Minibinder variants against a putative pterin-4-alpha-carbinolamine dehydratase

Target, a putative pterin-4-alpha-carbinolamine dehydratase from Gammaproteobacteria: MAKNVPLLDAGELEARLAELNAEALENWTIVDDRLHRRYKFDDFGPAFGFMTQAALVCETMSHHPKWTNVWNVVEIDLLTHRAQGITSLDFELATAMERIARQYLG

Starting design, an 81-residue minibinder: DPEEKLEKAERRILRKMLAAPAKEAIENGAISAETERRALAIINDPDATVEEFLSLQGKVVAQMKKKLGPRIRIEMTWDDD

Folding the sequences together gives this model.
Amino acid sequence: MAKNVPLLDAGELEARLAELNAEALENWTIVDDRLHRRYKFDDFGPAFGFMTQAALVCETMSHHPKWTNVWNVVEIDLLTHRAQGITSLDFELATAMERIARQYLG
Amino acid sequence: DPEEKLEKAERRILRKMLAAPAKEAIENGAISAETERRALAIINDPDATVEEFLSLQGKVVAQMKKKLGPRIRIEMTWDDD
């Protein structure tokens, strides 16, 4: 069930981004008010395997990215549409994606 | 029932994760007629198992890779929440 989750203020956003990036293999950034990440895998198989496992988490959270796969690259933009901005749900999903990605990055 | 709900959600998302590459592969002639037929059958099968989805997805992905290589582009956008 989706919940109304409040927007993060600028200080919270900065703190959560720093916390996420301390664990991430490459930095997440904020692009056009969305939490953005570009993953580059060794091959198409690992890239799509990552997306498949991440999609299962997205479904469990009822929270989904906008993303594109081109061969070995996956680009991801996270936003909480009901809040019209970035919330803790976006950071929770980003954290899960980093955990999954470690299993597929060579 | 939380467990039944989770299983339904898994099948639903795996159906999407098979359908997206299959659609791209069919449009580009990148999978065999047999693989296409099986993919379309599994996508429409309410009783298809997680293992069946993942196995067939693997075949679709392997054939796409061989036929299309770096030209593969799959875009998925979900309206969430």
């Amino acid at each position: 069930m989706a919940k109304n989750v409040p927007l993060l203020d600028a200080g919270e956003l900065e703190a959560r981004l720093a916390e996420l990036n301390a664990e991430a293999l490459e930095n997440w950034t904020i692009v056009d008010d969305r939490l953005h990440r570009r993953y580059k895998f060794d091959d198409f198989g690992p890239a799509f395997g990552f997306m498949t496992q991440a999609a299962l988490v997205c479904e469990t959270m009822s929270h989904h990215p906008k993303w594109t796969n081109v061969w070995n690259v996956v680009e991801i933009d996270l936003l909480t549409h009901r809040a019209q901005g970035i919330t803790s749900l976006d950071f929770e999903l980003a954290t899960a994606m980093e955990r999954i990605a470690r299993q597929y990055l060579g | 029932d939380p467990e039944e709900k989770l299983e339904k959600a898994e099948r639903r998302i795996l159906r999407k994760m098979l359908a997206a590459p299959a659609k791209e592969a069919i449009e580009n002639g990148a999978i065999s007629a047999e693989t296409e037929r099986r993919a379309l059958a599994i996508i429409n099968d309410p009783d298809a198992t997680v293992e069946e989805f993942l196995s067939l997805q693997g075949k679709v992905v392997a054939q796409m890779k061989k036929k299309l290589g770096p030209r593969i582009r799959i875009e998925m956008t979900w309206d969430d929440d």

The site combines a largely hydrophobic helical face of the target, from Phe44 to Glu59, with a strand and its flanking loops, from His64 to Trp71. Binder helices 1 and 3 cover the helical face, while the binder's C-terminal loop runs along the strand. All structures and binding effects here are model predictions, and experiments could show otherwise.

The first candidate carries L6R in binder helix 1, where Leu6 only grazes target Thr60. It ranks better and becomes the running best. Arg6 has no lasting contact with the target, so contacts do not explain the gain.

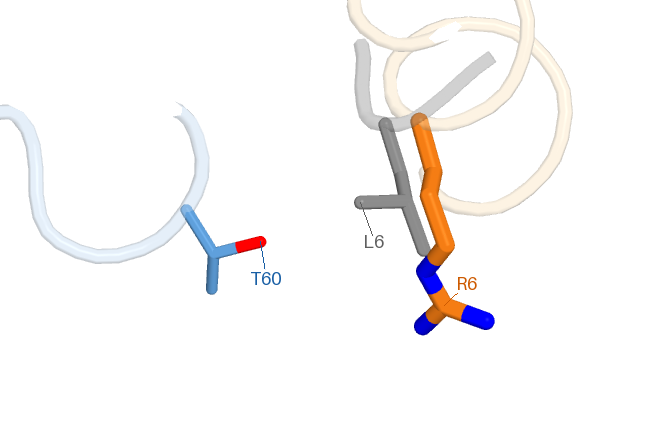
L6R near target Thr60, with the old side chain gray, the new one orange and the target residue blue. In every panel, a dashed line is a polar contact in that particular model; only those that persist from model to model count as bonds in the text.

M17L changes a helix 1 methionine nestled among target Phe48, Met51, Thr52 and Ala55. The candidate ranks far lower. It cannot be placed reliably on the target, perhaps because branched leucine fits poorly where the longer, flexible methionine lay.

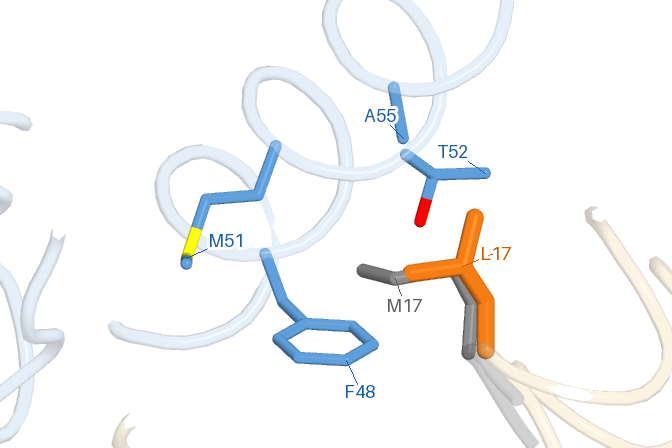
M17L with target Phe48, Met51, Thr52 and Ala55.

At the binder's C-terminus, D81N replaces an aspartate that brushes target Arg82. The ranking is essentially unchanged, and the running best stays. Asn81 hydrogen-bonds to target His63 and the backbone of His64, Leu79 and Arg82, without evident benefit.

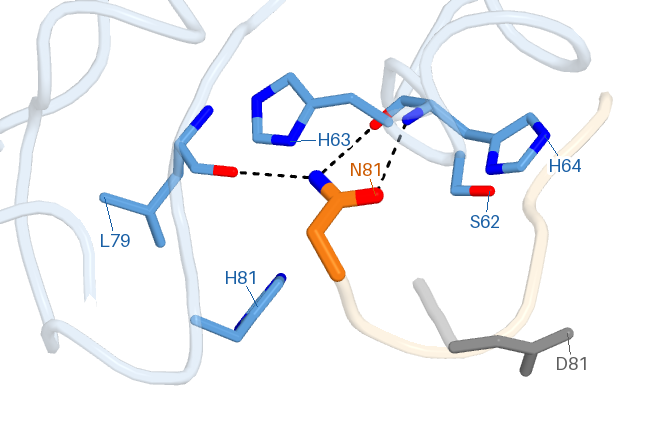
D81N with target Ser62, His63, His64, Leu79 and His81, the old binder overlaid on the new pose.

E10L replaces a helix 1 glutamate resting against target Leu56. The modelled interaction gets weaker. Leu10 touches the same residue, so the contacts leave the loss unexplained.

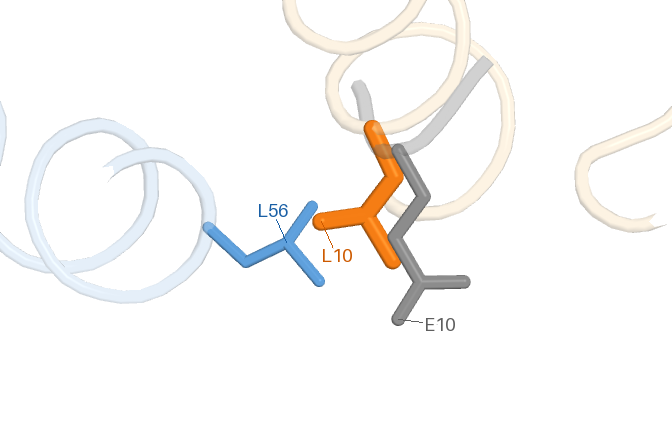
E10L beside target Leu56.

The next candidate combines K65D and D81N. Lys65, in binder helix 3, forms a salt bridge with target Asp43 and touches Trp71, while binder Asp81 skims target Arg82. The pair is predicted to stabilize the complex, and both are carried forward. Asp65 sits near the like charge of target Asp43 but contacts Phe44 and hydrogen-bonds to Trp71. Binder Asn81 meets target His64, and binder Val61 now reaches target Phe48. Since D81N alone was neutral, the gain probably comes from Asp65 or from the combination.

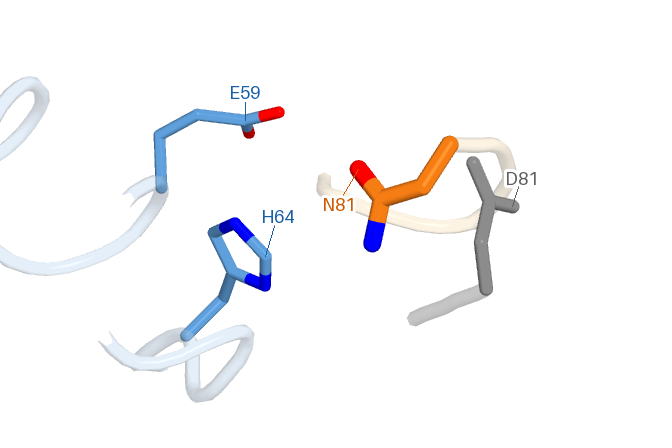
D81N with target Glu59 and His64, the old binder overlaid on the new pose.

W78F shrinks a binder loop residue that lies against target His64, Pro65 and Trp67. It ranks about level with the running best and is not kept. Phe78 retains target His64 and Trp67 but loses Pro65, and binder Met17 loses target Thr52. A smaller aromatic ring seems sufficient here.

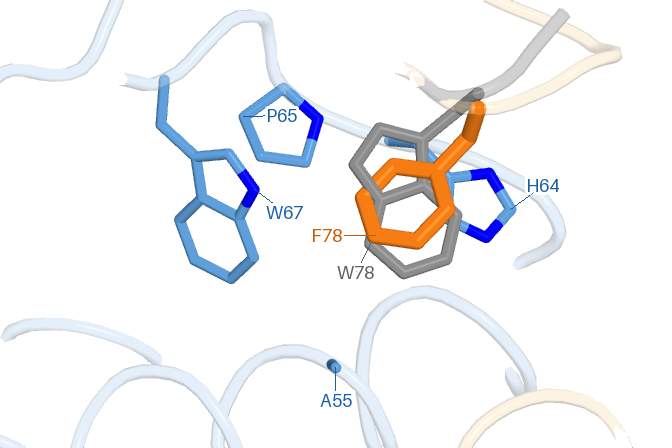
W78F among target Ala55, His64, Pro65 and Trp67.

L14N and D65H come together. Leu14 in binder helix 1 leans on target Leu56, and binder Asp65 lies by target Asp43, Phe44 and Trp71. This candidate ranks far worse, with no dependable bound arrangement. Making a hydrophobic contact polar at position 14 is a plausible cause, but the two effects cannot be separated.

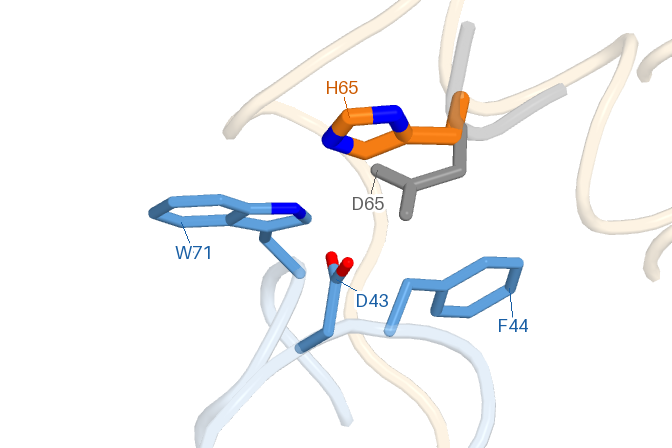
D65H with target Asp43, Phe44 and Trp71, the variant overlaid on the earlier pose.

I13Y replaces the helix 1 isoleucine that contacts target Ala55, Leu56 and Glu59. It is predicted to destabilize the complex greatly. Tyr13 keeps only Glu59, suggesting that its ring is too bulky for the snug spot by Ala55 and Leu56.

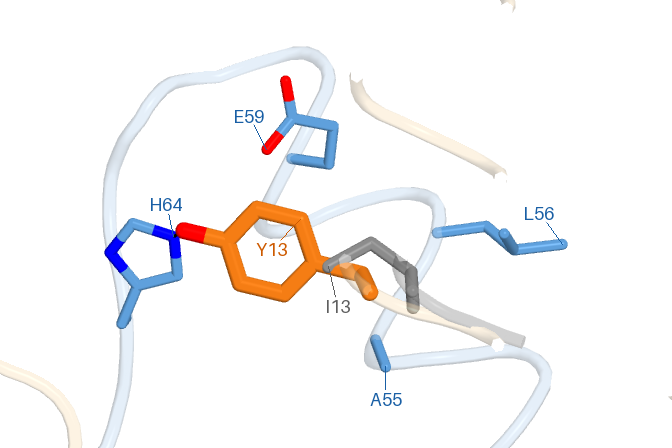
I13Y with target Ala55, Leu56, Glu59 and His64.

In the binder's terminal loop, D79P replaces an aspartate with no consistent target partner. The candidate ranks higher and becomes the running best. Pro79 rests on target His64, binder Asp80 reaches target His81, and binder Asn81 gains backbone hydrogen bonding to target Arg82, though binder Trp78 loses target Pro65. Proline may restrict the tail to a shape that suits these target loops.

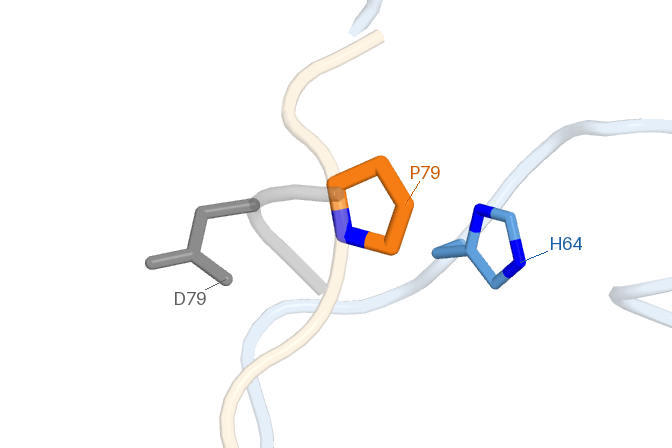
D79P beside target His64.

G69M adds a side chain to a binder loop glycine in marginal contact with target Trp71. The modelled interaction gets much weaker. Met69 finds no steady partner. Although the tail gains contacts with target Trp67 and Pro65, binder Ile13, Met17 and Val61 lose target Leu56, Thr52 and Phe48, respectively. Glycine may permit a turn that lets the helices and tail seat together.

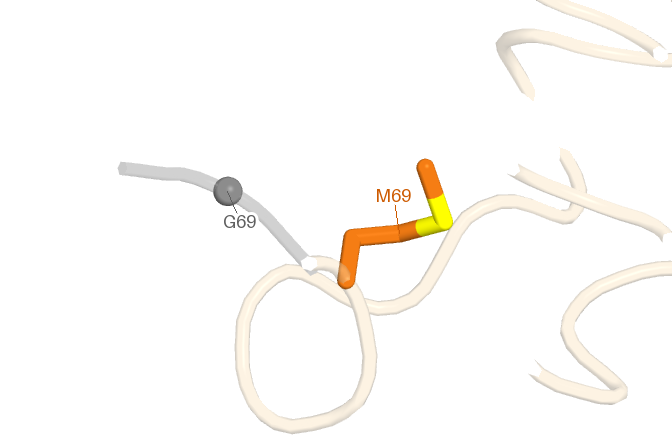
G69M, the old binder overlaid on the new pose, with no target residue close enough to draw.

P70W changes the neighboring binder proline, which sits against target Trp71. It ranks far lower. Trp70 still touches that residue, while binder Pro79 loses target Hi64's ring contact, if only as an indirect effect. The loop may depend on proline for its shape.

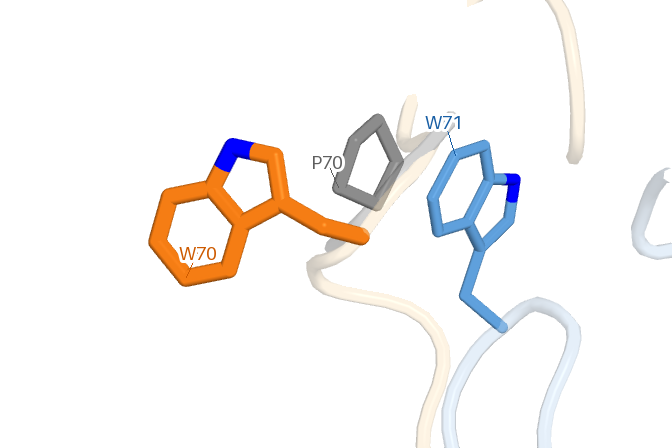
P70W beside target Trp71.

M76I replaces a binder loop methionine that touches target Phe48. It is predicted to stabilize the complex and joins the running best. Ile76 keeps that contact and adds a backbone hydrogen bond to target Trp67. Binder Trp78 regains target Pro65, although binder Pro79 loses target His64 and binder Asn81 gives up some hydrogen bonding to target Arg82. Beta-branched isoleucine favors an extended backbone, which may help pairing with the target strand.

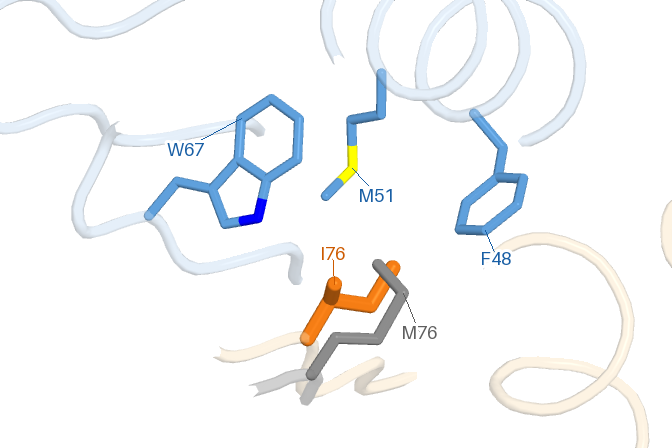
M76I with target Phe48, Met51 and Trp67.

N81E alters the binder's terminal asparagine, which now hydrogen-bonds to target His63 and the backbone of His64, Leu79, His81 and Arg82. The candidate ranks worse. Glu81 merely grazes target His64 and His81, binder Asp80 loses target His81, and binder Ile76 shifts from target Phe48 to Trp67. Glutamate is longer and its side chain cannot donate hydrogen bonds, which probably disrupts the network.

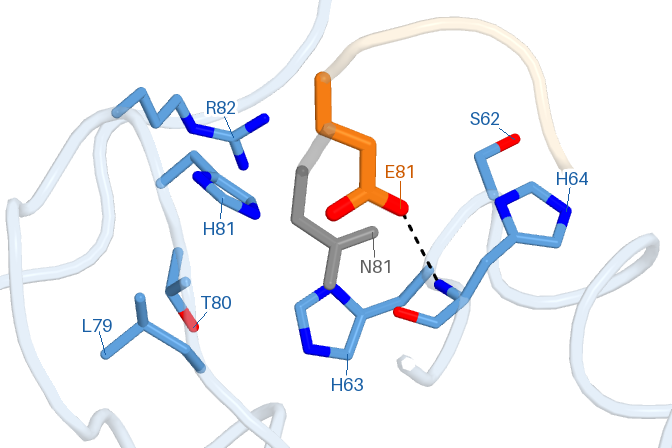
N81E with target Ser62 to His64 and Leu79 to Arg82.

Another candidate pairs Q57K with I74E. Gln57 in binder helix 3 touches target Phe48 and hydrogen-bonds to Thr52. Ile74 in the binder loop contacts target Phe44, Phe48 and Asn69, also pairing with the Asn69 backbone. The result ranks far lower and has no reliable placement. Putting charges against an aromatic patch is probably costly, though neither substitution can be singled out.

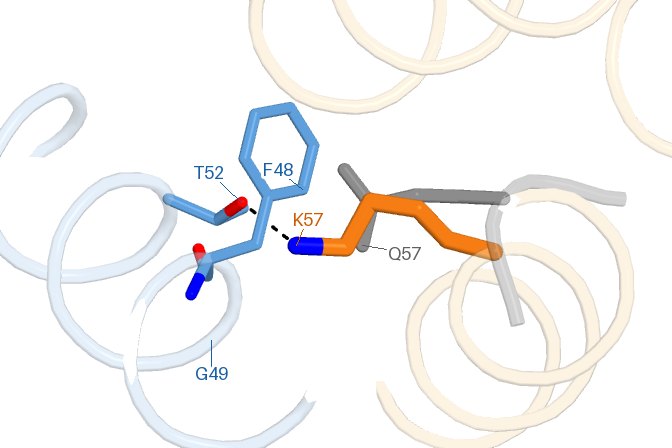
Q57K with target Phe48, Gly49 and Thr52.

P70W is tested on the running best that now includes Ile76, with binder Pro70 still against target Trp71. The modelled interaction again gets much weaker. Trp70 keeps the contact and nothing is lost elsewhere, so loop geometry is a likelier explanation than any missing contact.

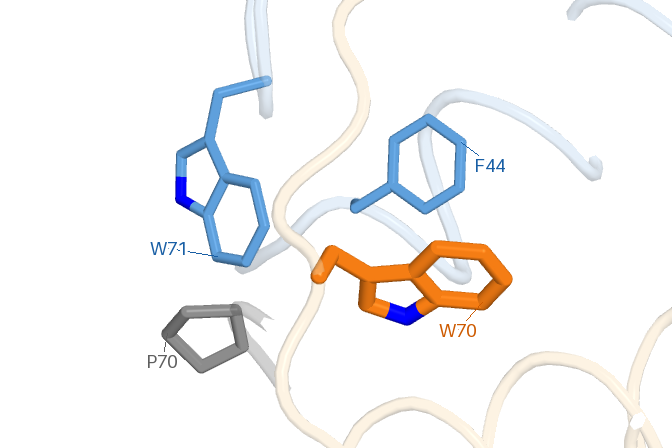
P70W with target Phe44 and Trp71, the old binder overlaid on the new pose.

N81Y exchanges the binder's terminal asparagine, bonded to target His63 and the nearby loop backbone, for an aromatic residue. It is predicted to destabilize the complex. Tyr81 lies against target His64 without those hydrogen bonds, suggesting that a compact polar group fits better.

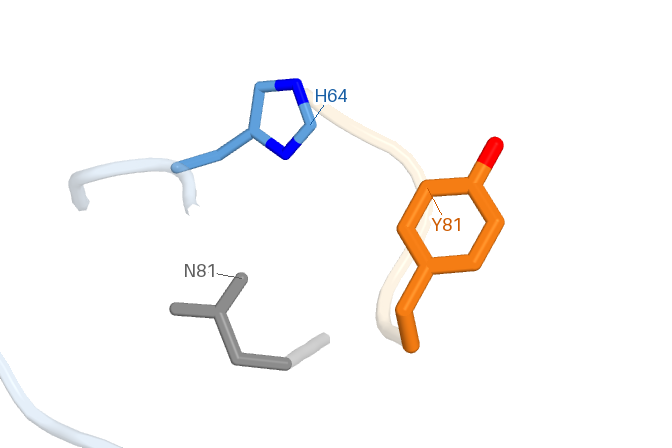
N81Y beside target His64, the old binder overlaid on the new pose.

R12W replaces the helix 1 arginine that forms a salt bridge with target Glu59. The candidate ranks far worse. Trp12 makes no persistent target contact, and the lost charge pair is the likely reason.

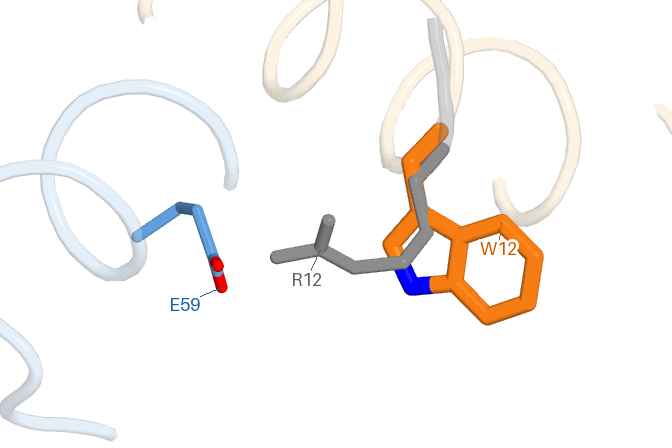
R12W near target Glu59.

The overall best carries L6R, K65D, M76I, D79P and D81N. It ranks far better than the start, and its interface is predicted with confidence.

Final design: DPEEKREKAERRILRKMLAAPAKEAIENGAISAETERRALAIINDPDATVEEFLSLQGKVVAQMDKKLGPRIRIEITWPDN

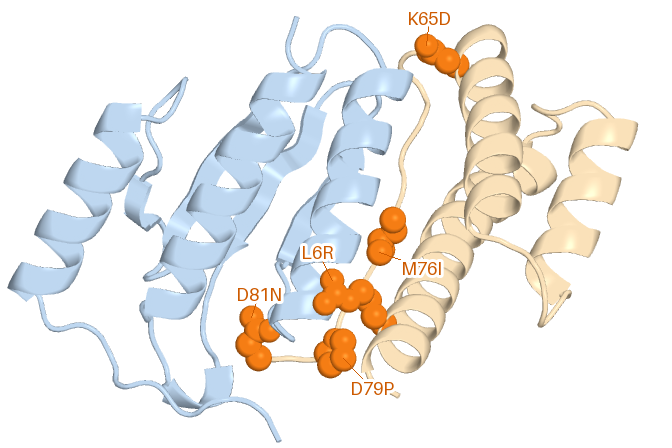
The final complex, with the target pale blue, the binder pale orange and side chains that differ from the start as orange spheres.

Against this target, the predictions favor closely fitted nonpolar side chains on the helical face. Binder Ile13, Leu14 and Met17 cover the stretch from target Phe48 to Leu56, while binder Val61, Met64, Ile72, Ile74 and Ile76 gather around target Phe44 and Phe48. Polar contacts border this core: binder Arg12 pairs with target Glu59, binder Gln57 with target Thr52, and binder Asp65 with target Trp71.

In the binder's loop, the predictions favor Gly69 and Pro70, an extended backbone along the target strand with isoleucine at 76, an aromatic ring at 78, proline at 79 and a small polar residue such as asparagine at 81. They disfavor leucine at 10 or 17, large rings at 12, 13 or 70, and glutamate or tyrosine at 81. Paired substitutions also suggest, less firmly, avoiding a polar residue at 14 and charges at 57 and 74.